# Replacements at the binder interface of a universal stress protein

The target is a universal stress protein from Myxococcales; the sequence used may be a single domain of it.

Target sequence: MFRAKTVLVAVDFSETSEKAIETAIEVAAKFDGRVVLLHAYEIPALGFPDGVLVASSDVVSRIGTAAQTALADLTDKYRGRVPLETLLRMGPAYETVNAVAEELGADLIVIGTHGRKGLARALLGSVAENIIRTATRPVIVLHGPRD

Starting binder, 71 residues: NEEIFELFEKLREEKEFEYEEYEALEGYEPVIELYVEDVDSEVLKFILKIMDLLDEKFGNDPRYNFIFILQ

Predicted starting complex, target first:
Amino acid sequence: MFRAKTVLVAVDFSETSEKAIETAIEVAAKFDGRVVLLHAYEIPALGFPDGVLVASSDVVSRIGTAAQTALADLTDKYRGRVPLETLLRMGPAYETVNAVAEELGADLIVIGTHGRKGLARALLGSVAENIIRTATRPVIVLHGPRD
Amino acid sequence: NEEIFELFEKLREEKEFEYEEYEALEGYEPVIELYVEDVDSEVLKFILKIMDLLDEKFGNDPRYNFIFILQ
């Protein structure tokens, strides 16, 4: 029997990811479960003829702090409906989401995508497509409003 | 997949919806796309019912994982 005791949400701080949070909370509430908000980020790198420019440790730290602040703001916004936790990880989104889902024993993954809605069918963004291809847990994908 | 098709045809007796089953990239995991105008609590209850039925039938088979794409 399906149970959603732990619902993992991949967030990128867009309106679509907030719709994913709301959906996850509604699901978790039905099962007396919790929601975990996960943000995965990567460190930018630039290639040049002489080598590669990578972010300094100061830039990496600032990116992480900004992401933690944004996650805290989301927690404050959605606090009180179900237990709500946050995780911040460095790495490619699709690998990180699936690894965390395995680590937590997540019952459900909820993600948003800005993929294009068609007359006959939806088109997925590349991040959502990669998560789906490698997921070992049920996934709900939400298409957001255009822009 | 005939078993999934029969399941969803029975579910249409309860709620009107459209679906398509796609393979993920070279995967053996079906992708189920539901076409609904908006996601509300009634639609979520229906999706959770589907997940429960699929879990009952396929729940411990690692070859199967179900993905719901909502519009």

Every structure and every outcome described here is a model's prediction, not a laboratory measurement.

## Round 1: L70R

The replacement L70R is logged with a worsened predicted affinity for the target. In the starting design, binder L70 sits in strand 3, packing on target I140 and L142 while its backbone pairs with V141 and H143. With R70 the model finds no placement it can trust. A likely reason is that a long, charged side chain suits this nonpolar pair of target residues poorly. The starting design remains the running best.

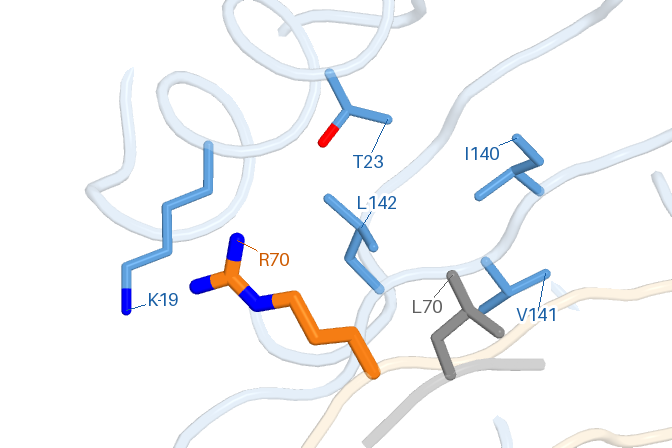
Close-up of L70R, with the old side chain gray, the new one orange and target residues K19, T23, I140, V141 and L142 blue. Only one of the repeated predictions is pictured each time, with dashes for its possible hydrogen bonds; a bond that most other predictions lack is treated as absent in the text.

## Round 2: A24P/F68H/Q71H

Given A24P/F68H/Q71H, the variant is expected to fall far short of the running best in binding the target. Binder A24, in a loop, has no steady contact to lose. F68, in strand 3, packs on target I140 and pairs through its backbone with V139 and V141; Q71, at the chain's end, packs on K117 and bonds to it through its backbone. None of these contacts can be confirmed in the variant, whose position on the target is uncertain. Polar histidine may suit the spot beside I140 less well than phenylalanine, but the three replacements cannot be separated. The running best stands.

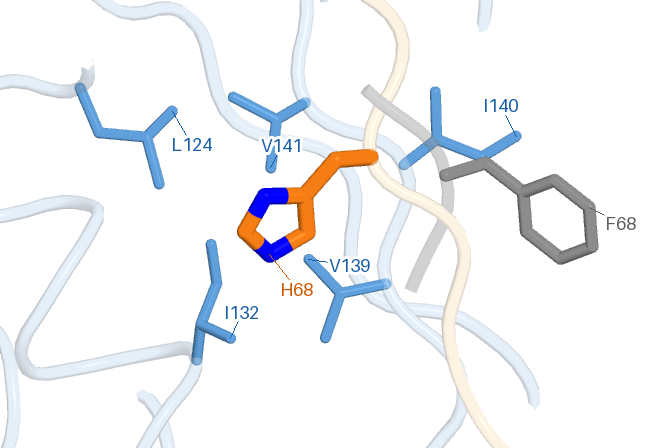
Close-up of F68H, the variant laid onto the earlier design's pose, with target residues L124, I132, V139, I140 and V141.

## Round 3: V31F/Y35F/F68H

For the V31F/Y35F/F68H variant, the interface with the target is predicted to bind worse. Binder V31 and Y35 both lie in strand 2. V31 makes no steady contact, whereas Y35 packs on target A120 and hydrogen-bonds to its backbone through the side chain. Phenylalanine has no hydroxyl with which to keep that bond, and H68 again puts a polar ring where F68 met I140. Either change could contribute, though the model gives no dependable pose from which to judge. The running best is unchanged.

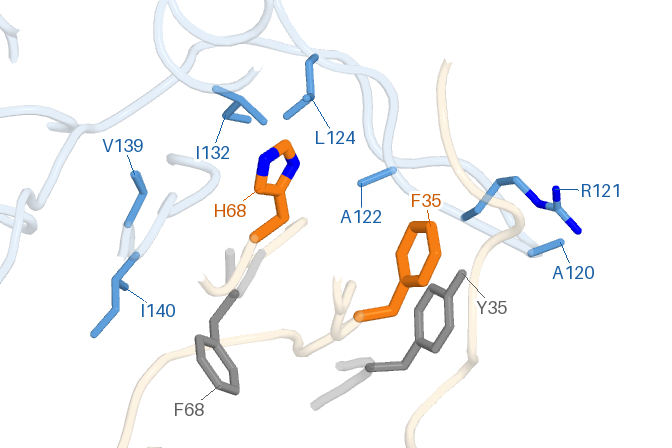
Close-up of F68H and Y35F, the variant laid onto the earlier design's pose, with target residues A120, R121, A122, L124, I132, V139 and I140.

## Round 4: M51G

Carrying M51G, the binder is predicted to bind far worse than the running best. Binder M51, in helix 2, reaches three nonpolar target residues: F2, L108 and I140. Glycine has no side chain to fill that space, which probably explains much of the loss; the predicted complex no longer holds a well-defined arrangement. M51 is kept.

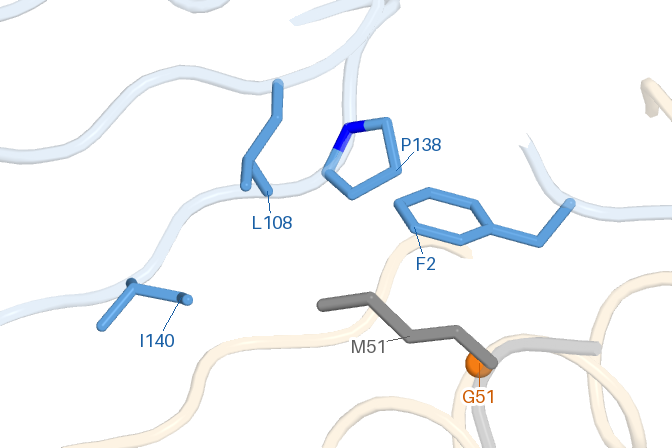
Close-up of M51G, with target residues F2, L108, P138 and I140.

## Round 5: E20M

E20M renders the binder neither more nor less potent at binding the target, by prediction. Binder E20, in strand 1, has no steady target contact, and neither does M20. Nearby, binder Y22 stops packing on target R121, without visible cost. The position seems to contribute little, so exchanging charge for a nonpolar chain changes little. The replacement is not carried forward.

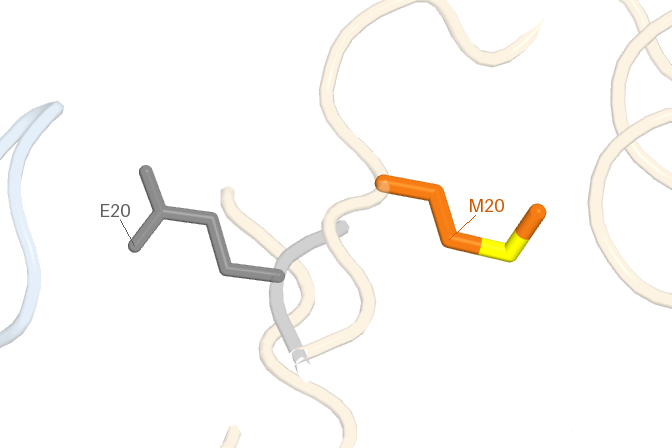
Close-up of E20M, the old binder laid onto the new pose; no target residue is close enough to be drawn.

## Round 6: L25N

The replacement L25N is logged with predicted affinity for the target maintained. Binder L25, in a loop, only grazes target R133, and N25 has no steady contact at all. Three contacts elsewhere also disappear: binder E33 with R121, L44 with T23, and Q71 with K117. Since the prediction holds level, none of these appears decisive alone. The running best keeps L25.

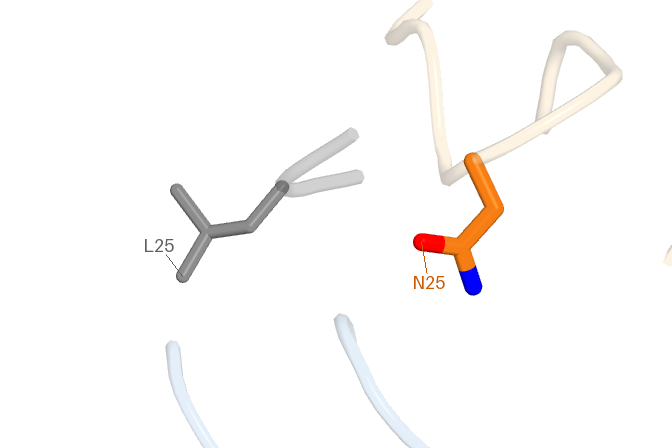
Close-up of L25N, the old binder laid onto the new pose; no target residue is close enough to be drawn.

## Round 7: I69P

Given I69P, the variant is expected to fall short of the running best in binding the target. Binder I69 belongs to strand 3 and packs on target L124 and V141. Proline is a poor fit for most strands because its ring restricts the backbone, so the replacement may disturb the strand as well as the packing. The variant's placement is too uncertain to show which. I69 stays.

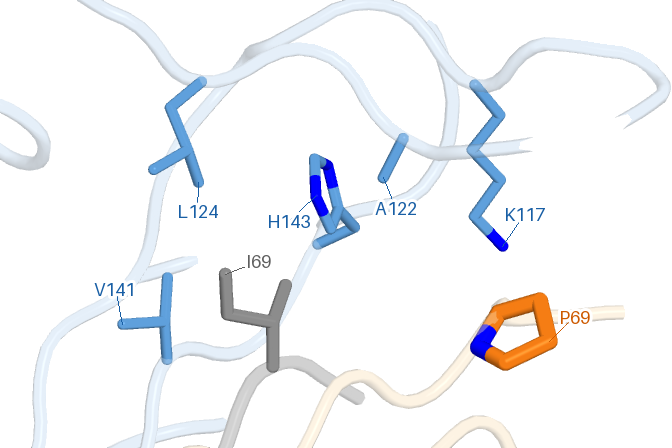
Close-up of I69P, the variant laid onto the earlier design's pose, with target residues K117, A122, L124, V141 and H143.

## Round 8: L44N

For the L44N variant, the interface with the target is predicted to bind far worse. Binder L44, in helix 2, packs on target T23 and E26. Asparagine is similar in size but polar, which suggests that the nonpolar character of leucine matters here. No trustworthy pose remains in which to trace the new side chain. The running best retains L44.

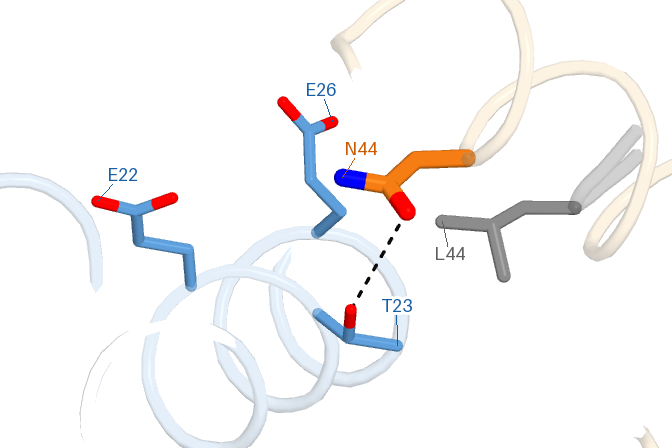
Close-up of L44N, with target residues E22, T23 and E26.

## Round 9: E20D

Carrying E20D, the binder is predicted to bind like the running best. Binder E20 has no steady contact, while D20 forms a salt bridge with target R121. The opposite charges are well matched, yet the new pair apparently adds little overall. Binder L44 also loses its packing on T23. E20 remains in the running best.

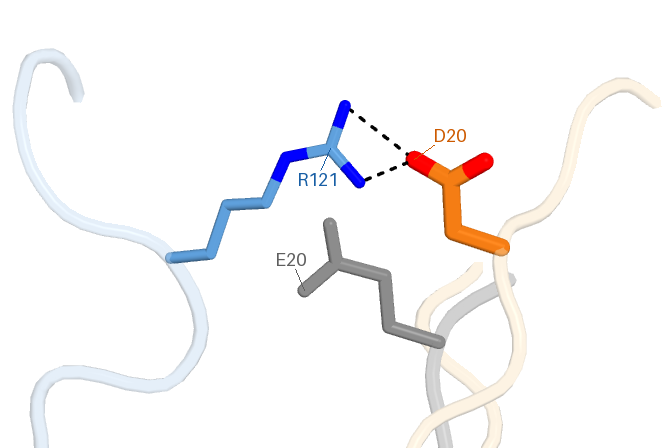
Close-up of E20D, with target residue R121.

## Round 10: D55V

D55V renders the binder neither more nor less potent at binding the target, according to the model. The side chain of binder D55, in helix 2, hydrogen-bonds to the backbone of target M1 and F2 and packs on both. V55 gives up the bonds but keeps the packing, and nonpolar contact may compensate for them. Binder Q71 also stops packing on K117. The running best keeps D55.

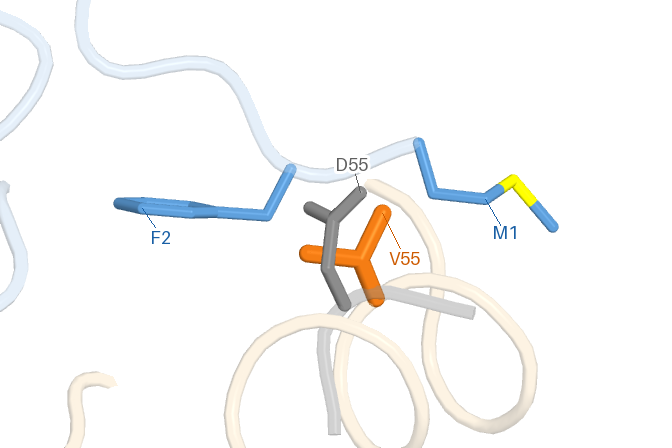
Close-up of D55V, with target residues M1 and F2.

## Round 11: A24L/L44G/K45D

The replacements A24L/L44G/K45D are logged with a greatly worsened predicted affinity for the target. Binder A24 and K45 have no steady target contacts to begin with; L44 packs on T23 and E26. G44 removes that side chain entirely, a plausible source of loss, but K45D also reverses a charge and the trio was not tested apart. The model offers no clear pose, and the running best does not change.

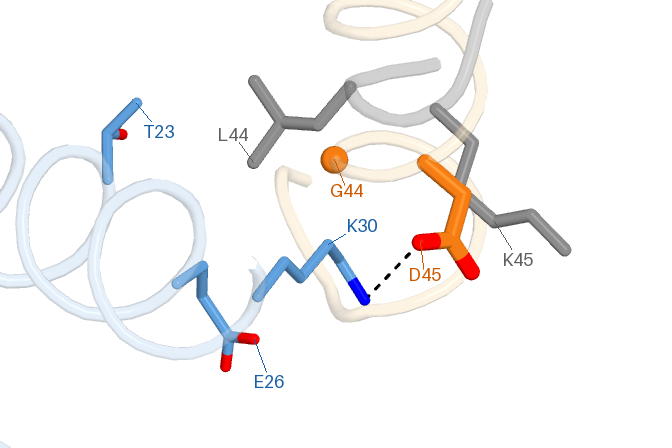
Close-up of L44G and K45D, with target residues T23, E26 and K30.

## Round 12: F68M

Given F68M, the variant is expected to equal the running best in binding the target. M68 keeps the backbone pairing with target V139 and V141 but not the packing on I140. The whole pose shifts: binder L44 exchanges T23 for K30, while Y22 and E33 both leave R121. Methionine is still nonpolar, which may be why the strand tolerates it. F68 is retained.

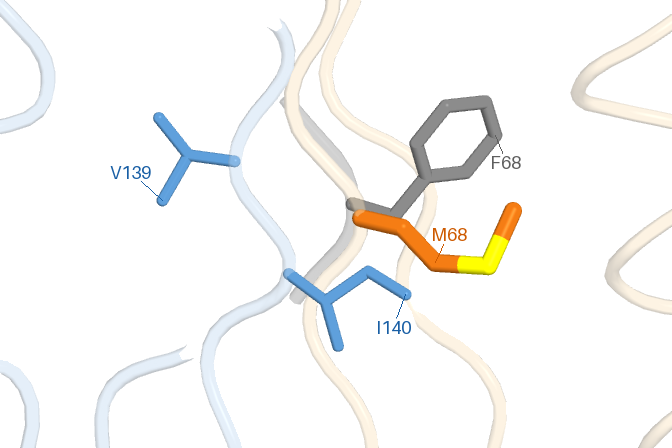
Close-up of F68M, with target residues V139 and I140.

## Round 13: L44F/D55Y/F68K

For the L44F/D55Y/F68K variant, the interface with the target is predicted to bind far worse. All three binder positions make contacts in the running best: L44 with T23 and E26, D55 with M1 and F2, and F68 with V139, I140 and V141. K68 brings a charge to the nonpolar I140, while F44 and Y55 add bulk to the helix. Any of these could hurt, and without a reliable pose the blame cannot be divided. None is carried forward.

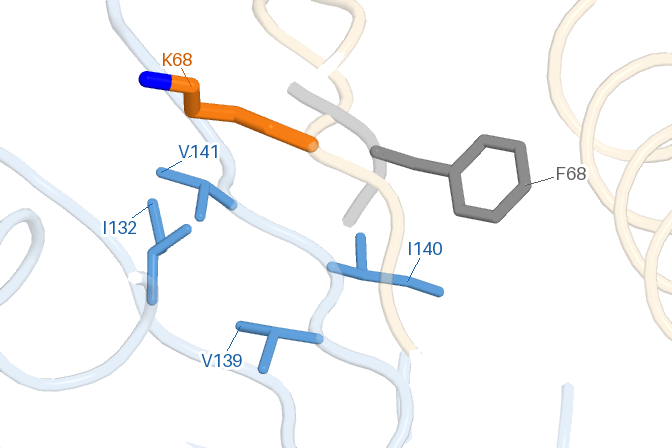
Close-up of F68K, with target residues I132, V139, I140 and V141.

## Round 14: F68Q

Carrying F68Q, the binder is predicted to bind worse than the running best. Here position 68 changes alone. Glutamine is polar, so it probably makes a weaker partner for target I140 than phenylalanine does. The backbone pairing with V139 and V141 cannot be confirmed either, because the predicted placement is unsettled. F68 stays.

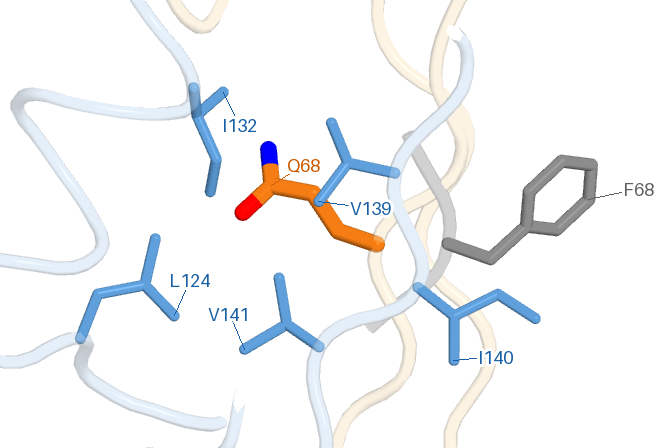
Close-up of F68Q, the variant laid onto the earlier design's pose, with target residues L124, I132, V139, I140 and V141.

## Round 15: F68L

F68L renders the binder neither more nor less potent at binding the target, by prediction. L68 preserves both the packing on target I140 and the backbone pairing with V139 and V141, so an aromatic ring seems unnecessary. Elsewhere, binder E33 loses R121, L44 loses T23 and M51 loses L108. The running best still carries F68.

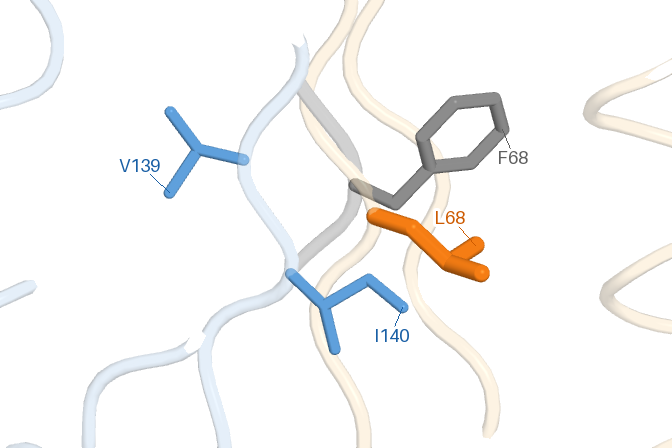
Close-up of F68L, with target residues V139 and I140.

## Round 16: F68I

The replacement F68I is logged with an improved predicted affinity for the target. I68 packs on both I140 and L142, and its backbone now pairs with V141 and H143 instead of V139 and V141. With this shift in pose, binder I69 gains packing on H143, while L44 loses T23 and N65 loses its contacts with R137. The branched, nonpolar side chain probably suits this strand and its nonpolar neighbors. F68I is carried forward, making this variant the running best.

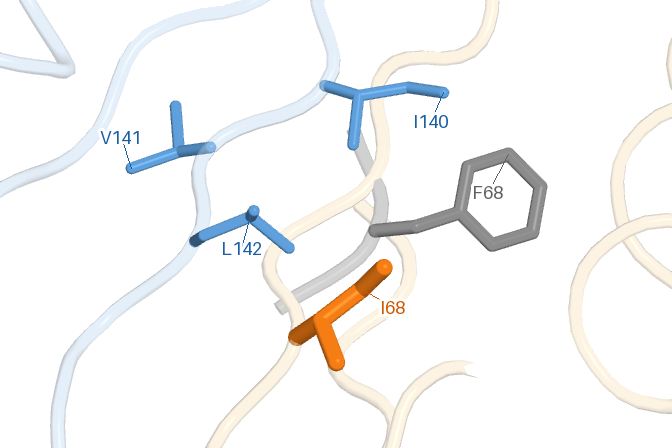
Close-up of F68I, the old binder laid onto the new pose, with target residues I140, V141 and L142.

## Round 17: L44I/Y64V/I69D

Given L44I/Y64V/I69D, the variant is expected to surpass the running best by a wide margin in binding the target. In helix 2, I44 keeps the packing on target E26. In the loop before strand 3, V64 touches P138 as lightly as Y64 did. In strand 3, D69 only brushes H143, where I69 had packed. Binder V39 gains packing on L142. These modest differences do not explain so large a gain, nor do they show which replacement matters. All three are carried forward together with I68.

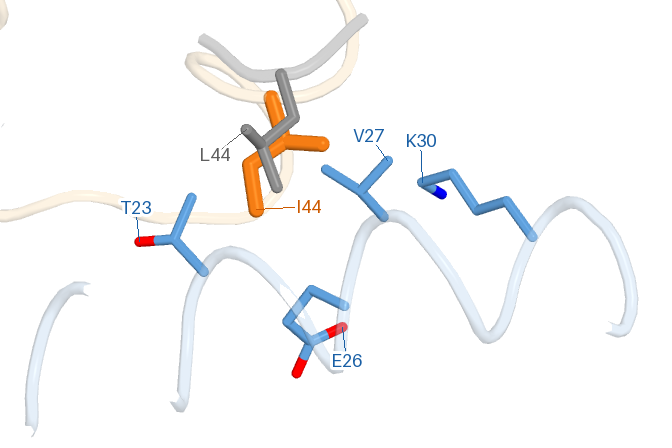
Close-up of L44I, with target residues T23, E26, V27 and K30.

## Round 18: E20W/A24Q/I68H

For the E20W/A24Q/I68H variant, the interface with the target is predicted to bind far worse. H68 keeps the backbone pairing with target V141 and H143 and the packing on L142, but loses I140. W20 and Q24 give up only faint touches on R121 and R133. Further away, the salt bridge from binder D38 to K19 breaks, M51 trades I140 for P138, and D55 loses its bond to F2. New contacts from L25 to R133 and from S41 to E26 do not make up the difference. Polar histidine beside I140 is a plausible contributor, though not an isolated one. The running best is unchanged.

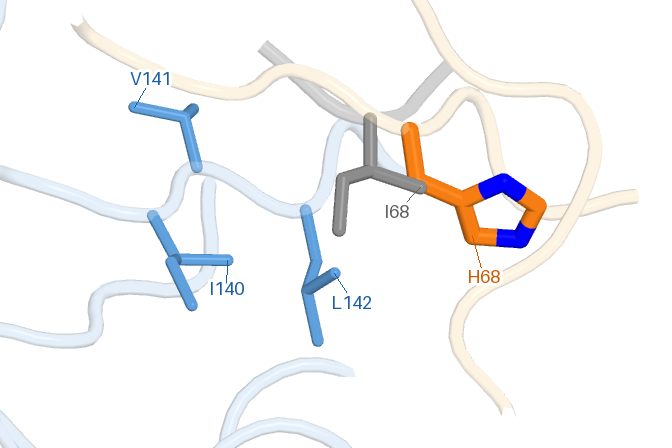
Close-up of I68H, with target residues I140, V141 and L142.

## Round 19: L53V

Carrying L53V, the binder is predicted to bind worse than the running best. Binder L53, in helix 2, has no steady target contact, and neither does V53, so the effect must be indirect. Binder V39 loses L142, M51 loses I140 and R63 loses R137, while E33 gains L119 and I44 gains V27. The smaller side chain may alter packing within the binder, but the contacts cannot confirm this. L53 is kept.

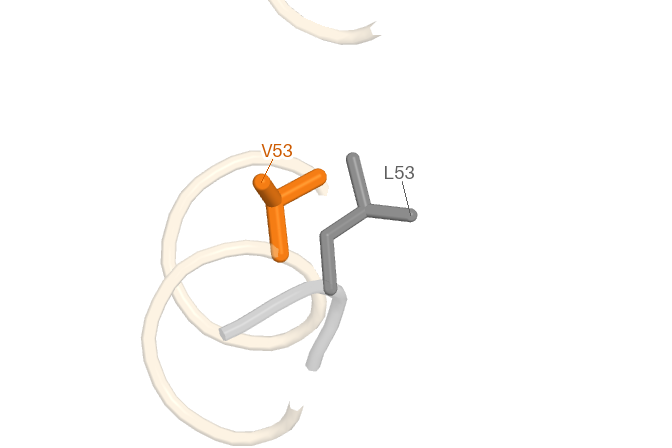
Close-up of L53V; no target residue is close enough to be drawn.

## The final design

The overall best is the variant from round 17, which carries L44I, Y64V, F68I and I69D. It is predicted to bind far better than the starting design, with a confidently modelled interface.

Final binder sequence: NEEIFELFEKLREEKEFEYEEYEALEGYEPVIELYVEDVDSEVIKFILKIMDLLDEKFGNDPRVNFIIDLQ

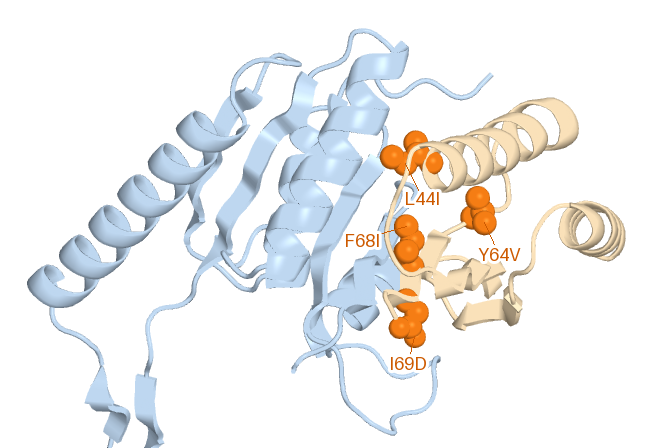
The whole final complex, with the target pale blue, the binder pale orange and the side chains that differ from the start shown as orange spheres.

## What this target wants from a binder

The predictions favor a binder strand laid along the target strand that runs from V139 to H143, with nonpolar side chains facing I140 and L142. Position 68 is the best tested: isoleucine is favored, leucine, methionine and phenylalanine are tolerated, and glutamine is disfavored. Histidine and lysine appear only in losing combinations, which agrees with avoiding polar or charged groups there. Position 70 favors leucine over arginine. At position 69, proline is disfavored, while aspartate is accepted within a winning combination, so its own effect is unknown.

Helix 2 supplies the second half of the interface. Position 51 favors methionine, which fills the space near F2, L108 and I140, over glycine. Position 44 favors a nonpolar, branched side chain beside E26: asparagine is disfavored, and isoleucine belongs to the winning set. Glycine and phenylalanine fail there only in company. At position 55, contact with M1 and F2 can come from aspartate or valine with no predicted difference. Position 53 favors leucine even though it does not touch the target.

Charge appears useful at the edges, where the final model pairs binder D38 with K19 and E33 with R121, although neither position was varied. An added charge pair is no guarantee of gain, as E20D shows. The predictions therefore favor securing the nonpolar strand and helix contacts first, and avoiding polar intrusions, lost bulk and strand-breaking residues within them.